# Interface edits in a minibinder against a Sulfolobus glycine cleavage H protein

## The starting interface

The starting design is a 92-residue minibinder that lays its β-strands and a loop against a mostly β-stranded face of probable glycine cleavage system H protein 2 from Sulfolobus acidocaldarius. All structures here, and every gain, loss or lack of change in binding, are computed rather than measured.

Target sequence: MVVEANCEIPENLYYYIDGKNTVWVKIEGSDIAVVGITDLAQTMAGKIVKIRIKKKGIKVERGRPVATLESGKWAGPVPAPVSGEVVDSNSEVEKSPVILNRDPYGQGWIAKIKISNQEEVKQLLTGQQAIQKLKEIITSEKLTCKRLQ

Starting binder: MKKYEFYEYLFKGGEKIALGFGDDDPLEVLSENFPQFDYELDEDFLSLTIKKGDEFVEFAIVENGYLSLIDNTESLLAELTALFKKWFEEQQ

Modelled complex:
């Protein structure tokens, strides 16, 4: 676990980064991507009051929204880090979106995608490259992370 | 009657827009005034997509009926931003 400006960055994850939208990915087995938002993303969003997640059976394309987060009158996308079919959506997070602010890497998982294009996994960031890219965002945004209760 | 609202934000990495239609249905208002585009409402995801050929702009339908930009192709976003900037000013 790397910590920079109180932002936690697990070292054993893949990351999809699109501007300031940062998505973590855990690969389960050979073909399931578990997807959530990072400590950076939940901090920048502020208190999350609603999330909408694509339902089981829906196909998603890399870079397009798999979920939408609401914070007040504004919404932001959670981009799908890989193309595939949604095989699970976290109903507990839909019922209590603040879980994303409290435990983004654990109970705050958003969706599970059955990967349809394995080449897209190779495009995900990992290791020191991911850590350095996330640190750059922390610095450029002058971010100090915090978790809600 | 409530005023229609157009917000244009310039953020690092591009433009963001949001639209408010008061108590009116955004799909009805947009499709009547901009019939040149195709419209797709996703009631499960609560999004409205404006389409032109392969180009698109997708809005989340946020609480109180506001539309907030969540995805787009570059050319159509630029076209819609210019159209909305003019059209919403005319509604004031």
């Amino acid at each position: 676990m790397v910590v920079e400006a109180n932002c936690e960055i697990p070292e054993n994850l893949y990351y999809y980064i699109d501007g300031k939208n940062t998505v973590w990915v855990k690969i389960e087995g050979s073909d399931i991507a578990v997807v959530g938002i990072t400590d950076l993303a939940q901090t920048m969003a502020g208190k999350i009051v609603k999330i909408r997640i694509k339902k089981k059976g829906i196909k998603v394309e890399r870079g397009r929204p798999v979920a939408t987060l609401e914070s007040g009158k504004w919404a932001g996308p959670v981009p799908a880090p890989v193309s595939g079919e949604v095989v699970d959506s976290n109903s507990e997070v839909e019922k209590s979106p603040v879980i994303l602010n409290r435990d983004p890497y654990g109970q705050g998982w958003i969706a599970k995608i059955k990967i349809s294009n394995q080449e897209e996994v190779k495009q995900l960031l990992t290791g020191q490259q991911a850590i350095q890219k996330l640190k750059e965002i922390i610095t450029s945004e002058k971010l100090t992370c915090k978790r809600l209760q | 009657m409530k005023k229609y609202e157009f917000y244009e934000y310039l953020f690092k990495g591009g433009e963001k827009i949001a639209l408010g239609f008061g108590d009116d249905d955004p799909l009805e208002v947009l499709s009547e005034n901009f019939p040149q585009f195709d419209y797709e409402l996703d009631e499960d995801f609560l999004s409205l997509t404006i389409k032109k050929g392969d180009e698109f702009v997708e809005f989340a339908i946020v609480e109180n009926g506001y539309l907030s930009l969540i995805d787009n192709t570059e050319s159509l976003l630029a076209e819609l931003t210019a159209l909305f900037k003019k059209w919403f000013e005319e509604q004031q």

The binder's loop residue F45 sits among target residues R52 to K54 and P65 to T68, with binder L46 and I70 covering parts of the same surface. Binder E58 and D71 form salt bridges with target R64, which also touches binder F56. Binder Y9, A18, V62, Y66 and S68 meet the target between E70 and A75. Each mutant is built on the current lead, the best design so far, and compared with it.

## The binder's loops and central strands

F45Q/L46F pushes predicted binding sharply downward. In the current lead, binder F45 fills a broad site and L46 rests on target R52, whereas the mutant cannot be placed reliably. Polar glutamine is plausibly a poor substitute for a buried ring, though the larger neighbor may contribute.

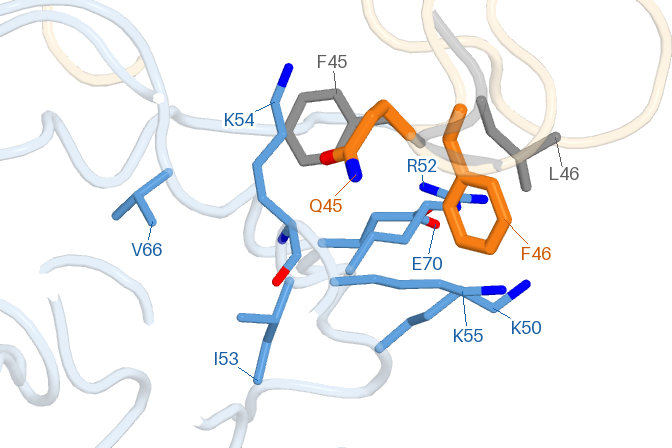
F45Q/L46F laid onto the earlier pose near target R52, K54 and V66, with old side chains gray, new ones orange and target residues blue. Each close-up shows one of several predicted models, with close polar atoms joined by dashes; the text counts only contacts that most of the models share.

V62D/S68M is predicted to disfavor complex formation. Binder V62 normally lies against target E70 and K73, and binder S68 hydrogen-bonds to the backbone of target A75. No dependable pose emerges, but an acid near target E70 and the loss of the serine hydroxyl are both possible costs.

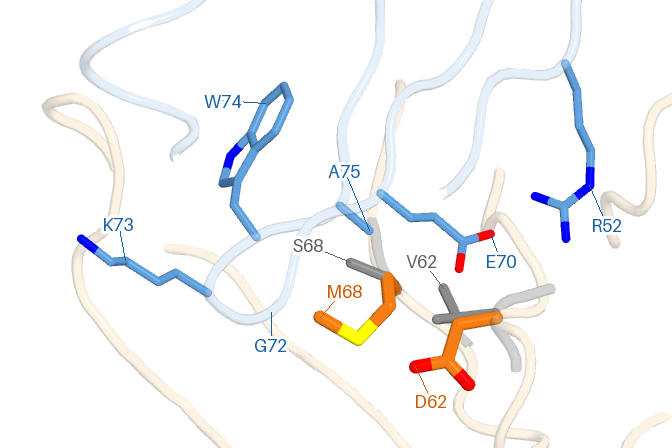
V62D/S68M with target E70, K73, W74 and A75.

With K12Y/F45D on the binder, computed binding is far below the current lead's. Binder K12 only grazes target S140, so it has little to lose, while aspartate would bring a charge into the site of binder F45. The mutant's placement is uncertain, and the starting design stays in front.

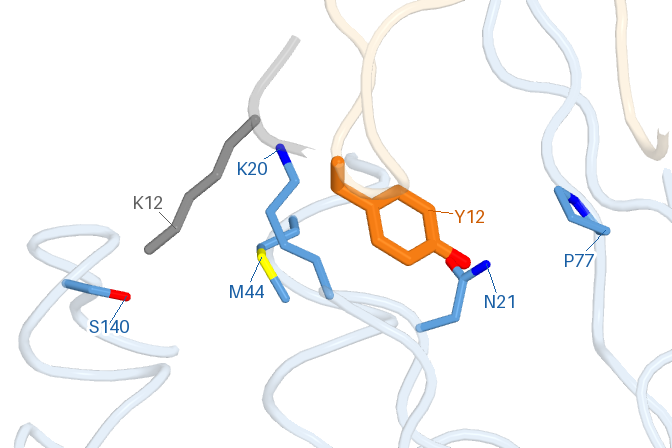
K12Y laid onto the earlier pose, near target K20, N21, M44 and S140.

The binder with K12Y/F56Y is a much stronger predicted hit and becomes the current lead. Binder Y12 reaches from its loop to target N21 and the helical A41 and A45, while Y56, on strand 5, stays against target R64. Nearby, binder F11 gains target A75 and G76, and binder Y9 hydrogen-bonds to the target's A75 backbone. The added packing points to the loop, although neither edit is isolated. It also suggests that F45D was the liability in the previous mutant.

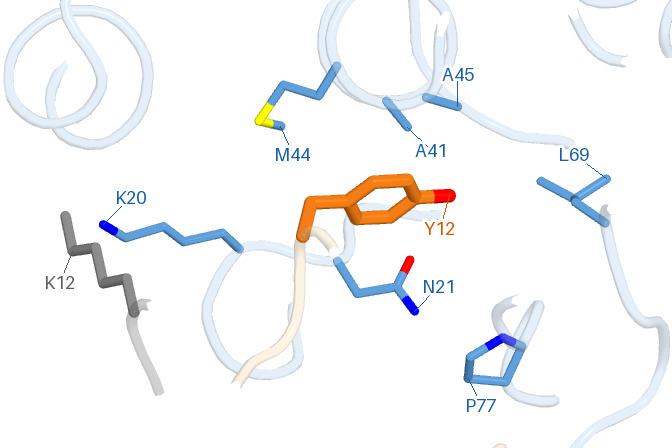
K12Y with target N21, A41 and A45, the old binder laid onto the new pose.

F11S/V62L drives modelled binding down. Binder L62 adds target K73 and W74 to the valine's contact with target E70, but binder S11 gives up the ring's packing against target A75 and G76. The binder's Y9 hydrogen bond also goes, as does Y12's contact with target A45, so F11 may help seat its neighbors.

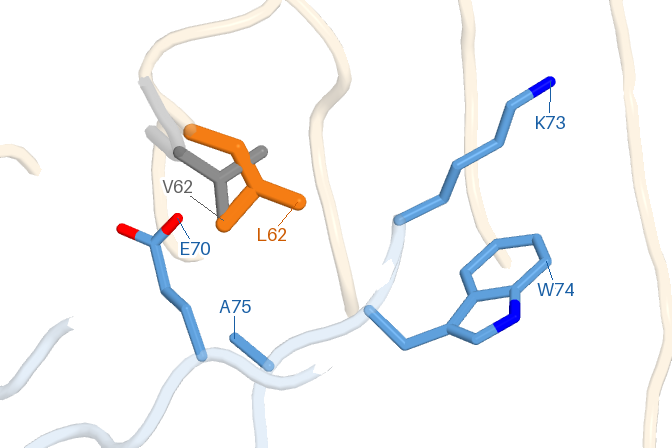
V62L with target E70, K73, W74 and A75.

L10K/G13N is expected to favor complex formation, and both edits are carried forward. Binder G13 only brushes target K20, whereas N13 settles against target N21 and P77. Binder Y7 gains packing and a hydrogen bond with target K73, and binder F11 reaches target A45. Binder position 10 makes no lasting contact before or after, so the fuller loop is the likelier explanation.

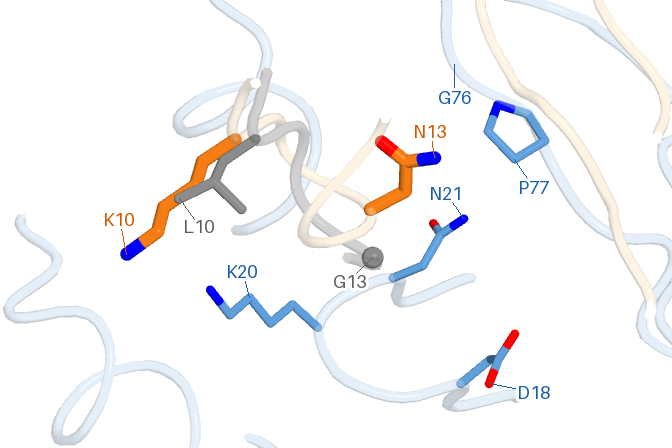
G13N/L10K with target K20, N21, G76 and P77.

## Around the target's basic side chains

With Y56E/E63N on the binder, predicted binding is down against the current lead. Binder E56 trades ring packing on target R64 for a salt bridge. Binder N63 removes a like-charge approach to target E70, but also forfeits a backbone hydrogen bond to it and a salt bridge with target K50. Binder F45 and I70 both lose target T68, and the new charge pair apparently fails to cover these costs.

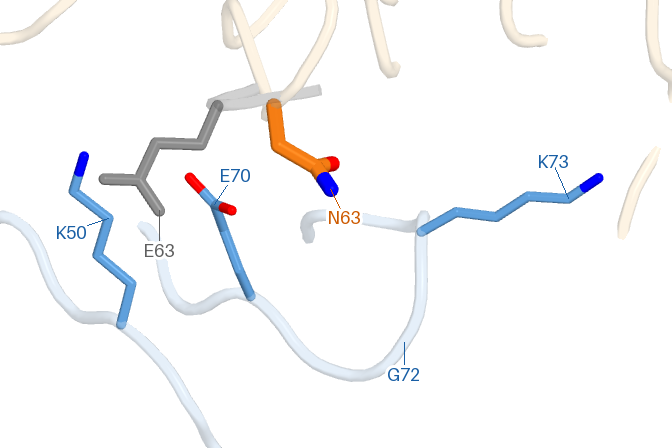
E63N with target K50, E70 and K73.

The binder with L46D/S68M is a far weaker computed hit than the current lead. Binder D46 keeps its contact with target R52 and adds a salt bridge, and binder D44 pairs with target K55. However, binder M68 spreads over target K73 to A75 without the serine's hydrogen bond, and binder Y7 loses target K73 and W74. Methionine may crowd this patch, consistent with the earlier S68M mutant.

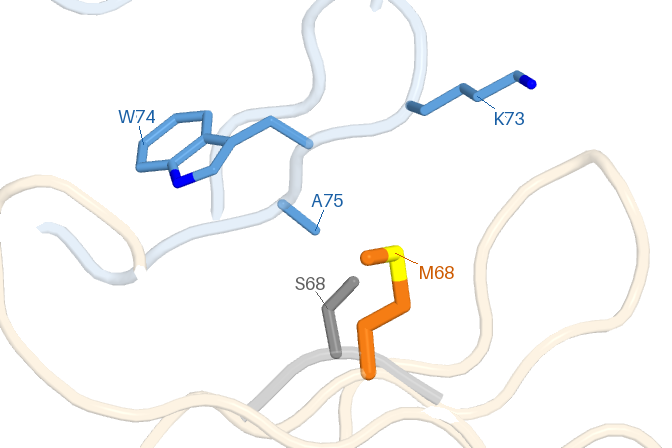
S68M with target K73, W74 and A75.

D42E/D71W sends predicted binding steeply downward. Binder D42 hardly reaches target K54, but binder D71 pairs with target R64 and touches P65. The mutant has no trustworthy pose. Exchanging that acid for a bulky neutral ring seems more damaging than lengthening a peripheral one.

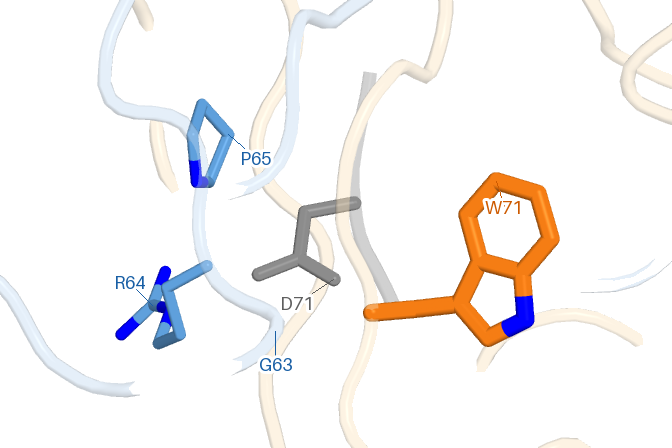
D71W laid onto the earlier pose, beside target G63, R64 and P65.

Y7E/Y66D is predicted to favor complex formation, and this mutant becomes the current lead. On strand 1, binder E7 replaces the tyrosine's hydrogen bond to target K73 with a salt bridge and still touches target W74. Binder position 66 lets go of that lysine, while binder V62 gains target A75. Charge pairing may suit the lysine better than two flanking rings, though each edit's share is unknown.

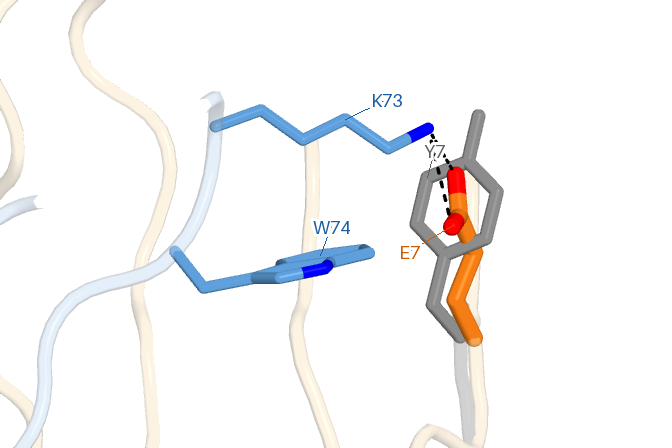
Y7E with target K73 and W74.

With Y56F/I70F on the binder, modelled binding falls far below the current lead's. Binder I70, on strand 6, fits among target P65, T68, G76 and P77, where a rigid ring may be too large. The mutant cannot be positioned with confidence, and removal of the hydroxyl from binder Y56, next to target R64, may also matter.

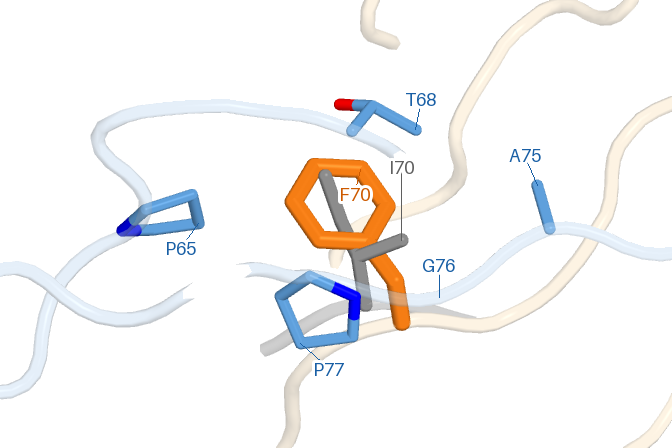
I70F with target P65, T68, G76 and P77.

The binder with Y56S/E58L is a much weaker predicted hit than the current lead. Both edited positions lose target R64: serine makes no stable contact, and leucine gives up the salt bridge to lie on target P65. Binder E7 and A18 also part from target W74, suggesting that the disturbance spreads across the sheet.

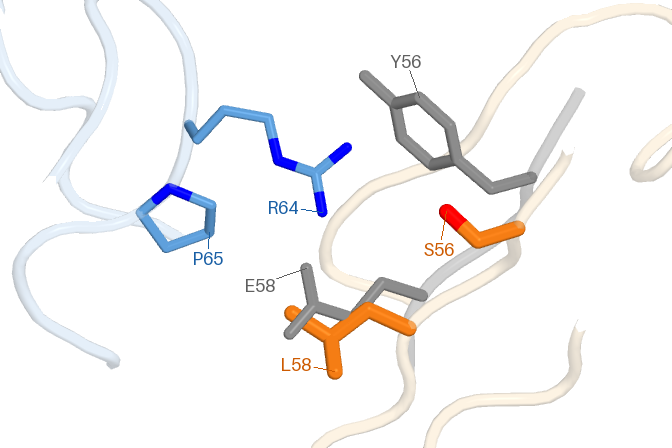
E58L/Y56S with target R64 and P65.

## Aromatic side chains along the target's strands

G14R/F45Y pushes computed binding strongly downward. Where binder G14 only skims target K20, R14 forms a salt bridge and a hydrogen bond with target D18. Binder Y45 hydrogen-bonds to target A67 and T68 but no longer packs against P65, V66 or T68, and binder F11 loses target K20 and A45. The hydroxyl may pull the ring out of its snug position, with the new polar contacts failing to compensate.

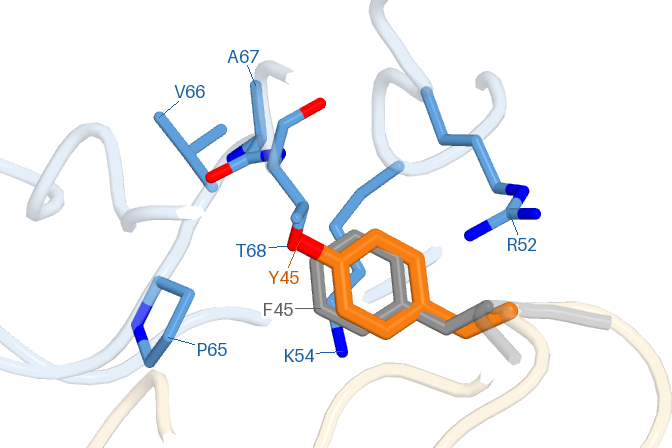
F45Y with target R52, K54 and P65 to T68.

S68F/D71N is expected to disfavor complex formation. Binder F68 covers target K73 to A75 but, like methionine, cannot supply the serine's hydrogen bond. Binder N71 stays against target R64 and P65 without the salt bridge. Either loss could account for the decline.

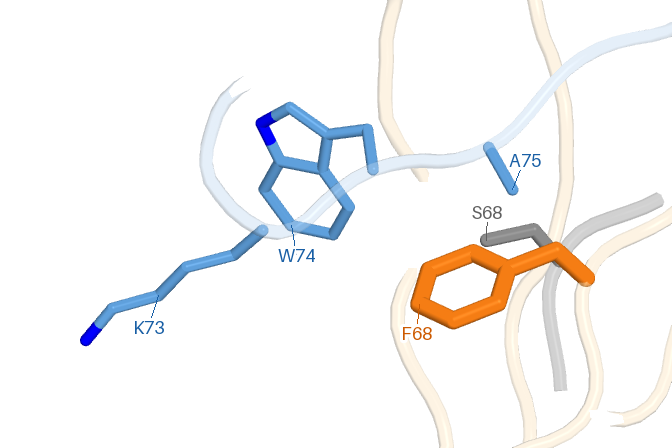
S68F with target K73, W74 and A75.

With Y9F/Y56T on the binder, predicted binding is lower than the current lead's. Binder F9 lies on target W74 as the tyrosine does, whereas binder T56 has no lasting hold on target R64. The missing ring at position 56 is therefore the more probable cause.

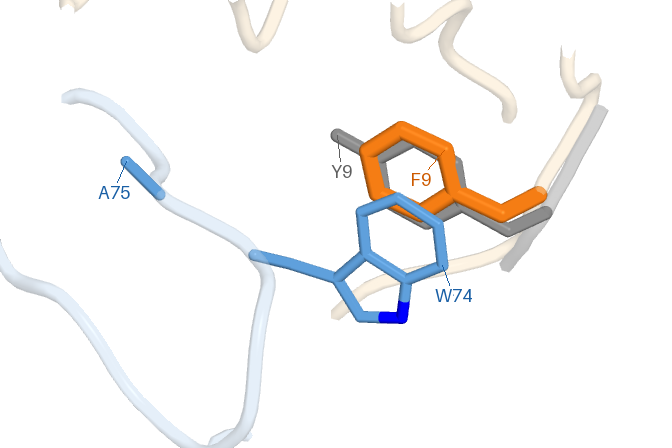
Y9F with target W74 and A75.

The binder with Y12F/F45H is a far weaker modelled hit than the current lead. Binder F12 retains much of the tyrosine's packing but loses its hydrogen bonds to the backbone of target G76 and P77. Binder H45 keeps none of the phenylalanine's steady contacts, perhaps because it is smaller and more polar. Both sites suffer at once, so their effects cannot be separated.

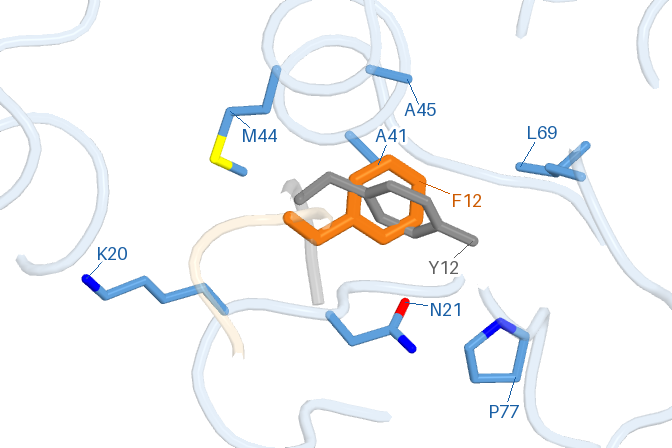
Y12F with target N21, M44, A45, L69 and P77.

## The whole interface

The best design overall carries Y7E/L10K/K12Y/G13N/F56Y/Y66D. It is predicted to bind far better than the start, and its interface is modelled with confidence.

Final binder: MKKYEFEEYKFYNGEKIALGFGDDDPLEVLSENFPQFDYELDEDFLSLTIKKGDEYVEFAIVENGDLSLIDNTESLLAELTALFKKWFEEQQ

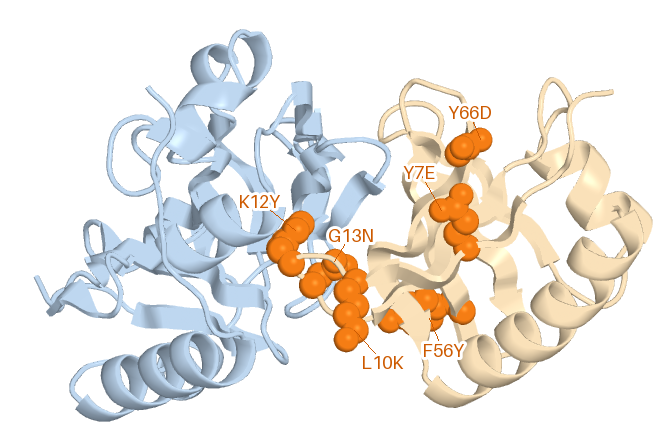
The final complex, with the target pale blue, the binder pale orange and side chains that differ from the start as orange spheres.

The predictions favor a binder with two aromatic anchors, although paired edits make each single-position preference an inference. One anchor is binder F45, set among target R52, K54 and P65 to T68. The other is the binder's F11, Y12 and N13 loop, which covers the target's N21, M44, A45 and A75 to P77 region, with the tyrosine hydrogen-bonding to the target backbone.

Across the binder's sheet, they favor a tyrosine at 56 and acids at 58 and 71 around target R64, and an acid at 7 facing target K73. Binder position 68 appears best as a small hydrogen-bonding serine, and 70 as a branched aliphatic residue. They disfavor polar or charged replacements for binder F45, even tyrosine, along with extra bulk at 68 or 70 and removal of the rings at 11 or 56. Added salt bridges do not improve predicted binding in mutants that also disturb these core contacts.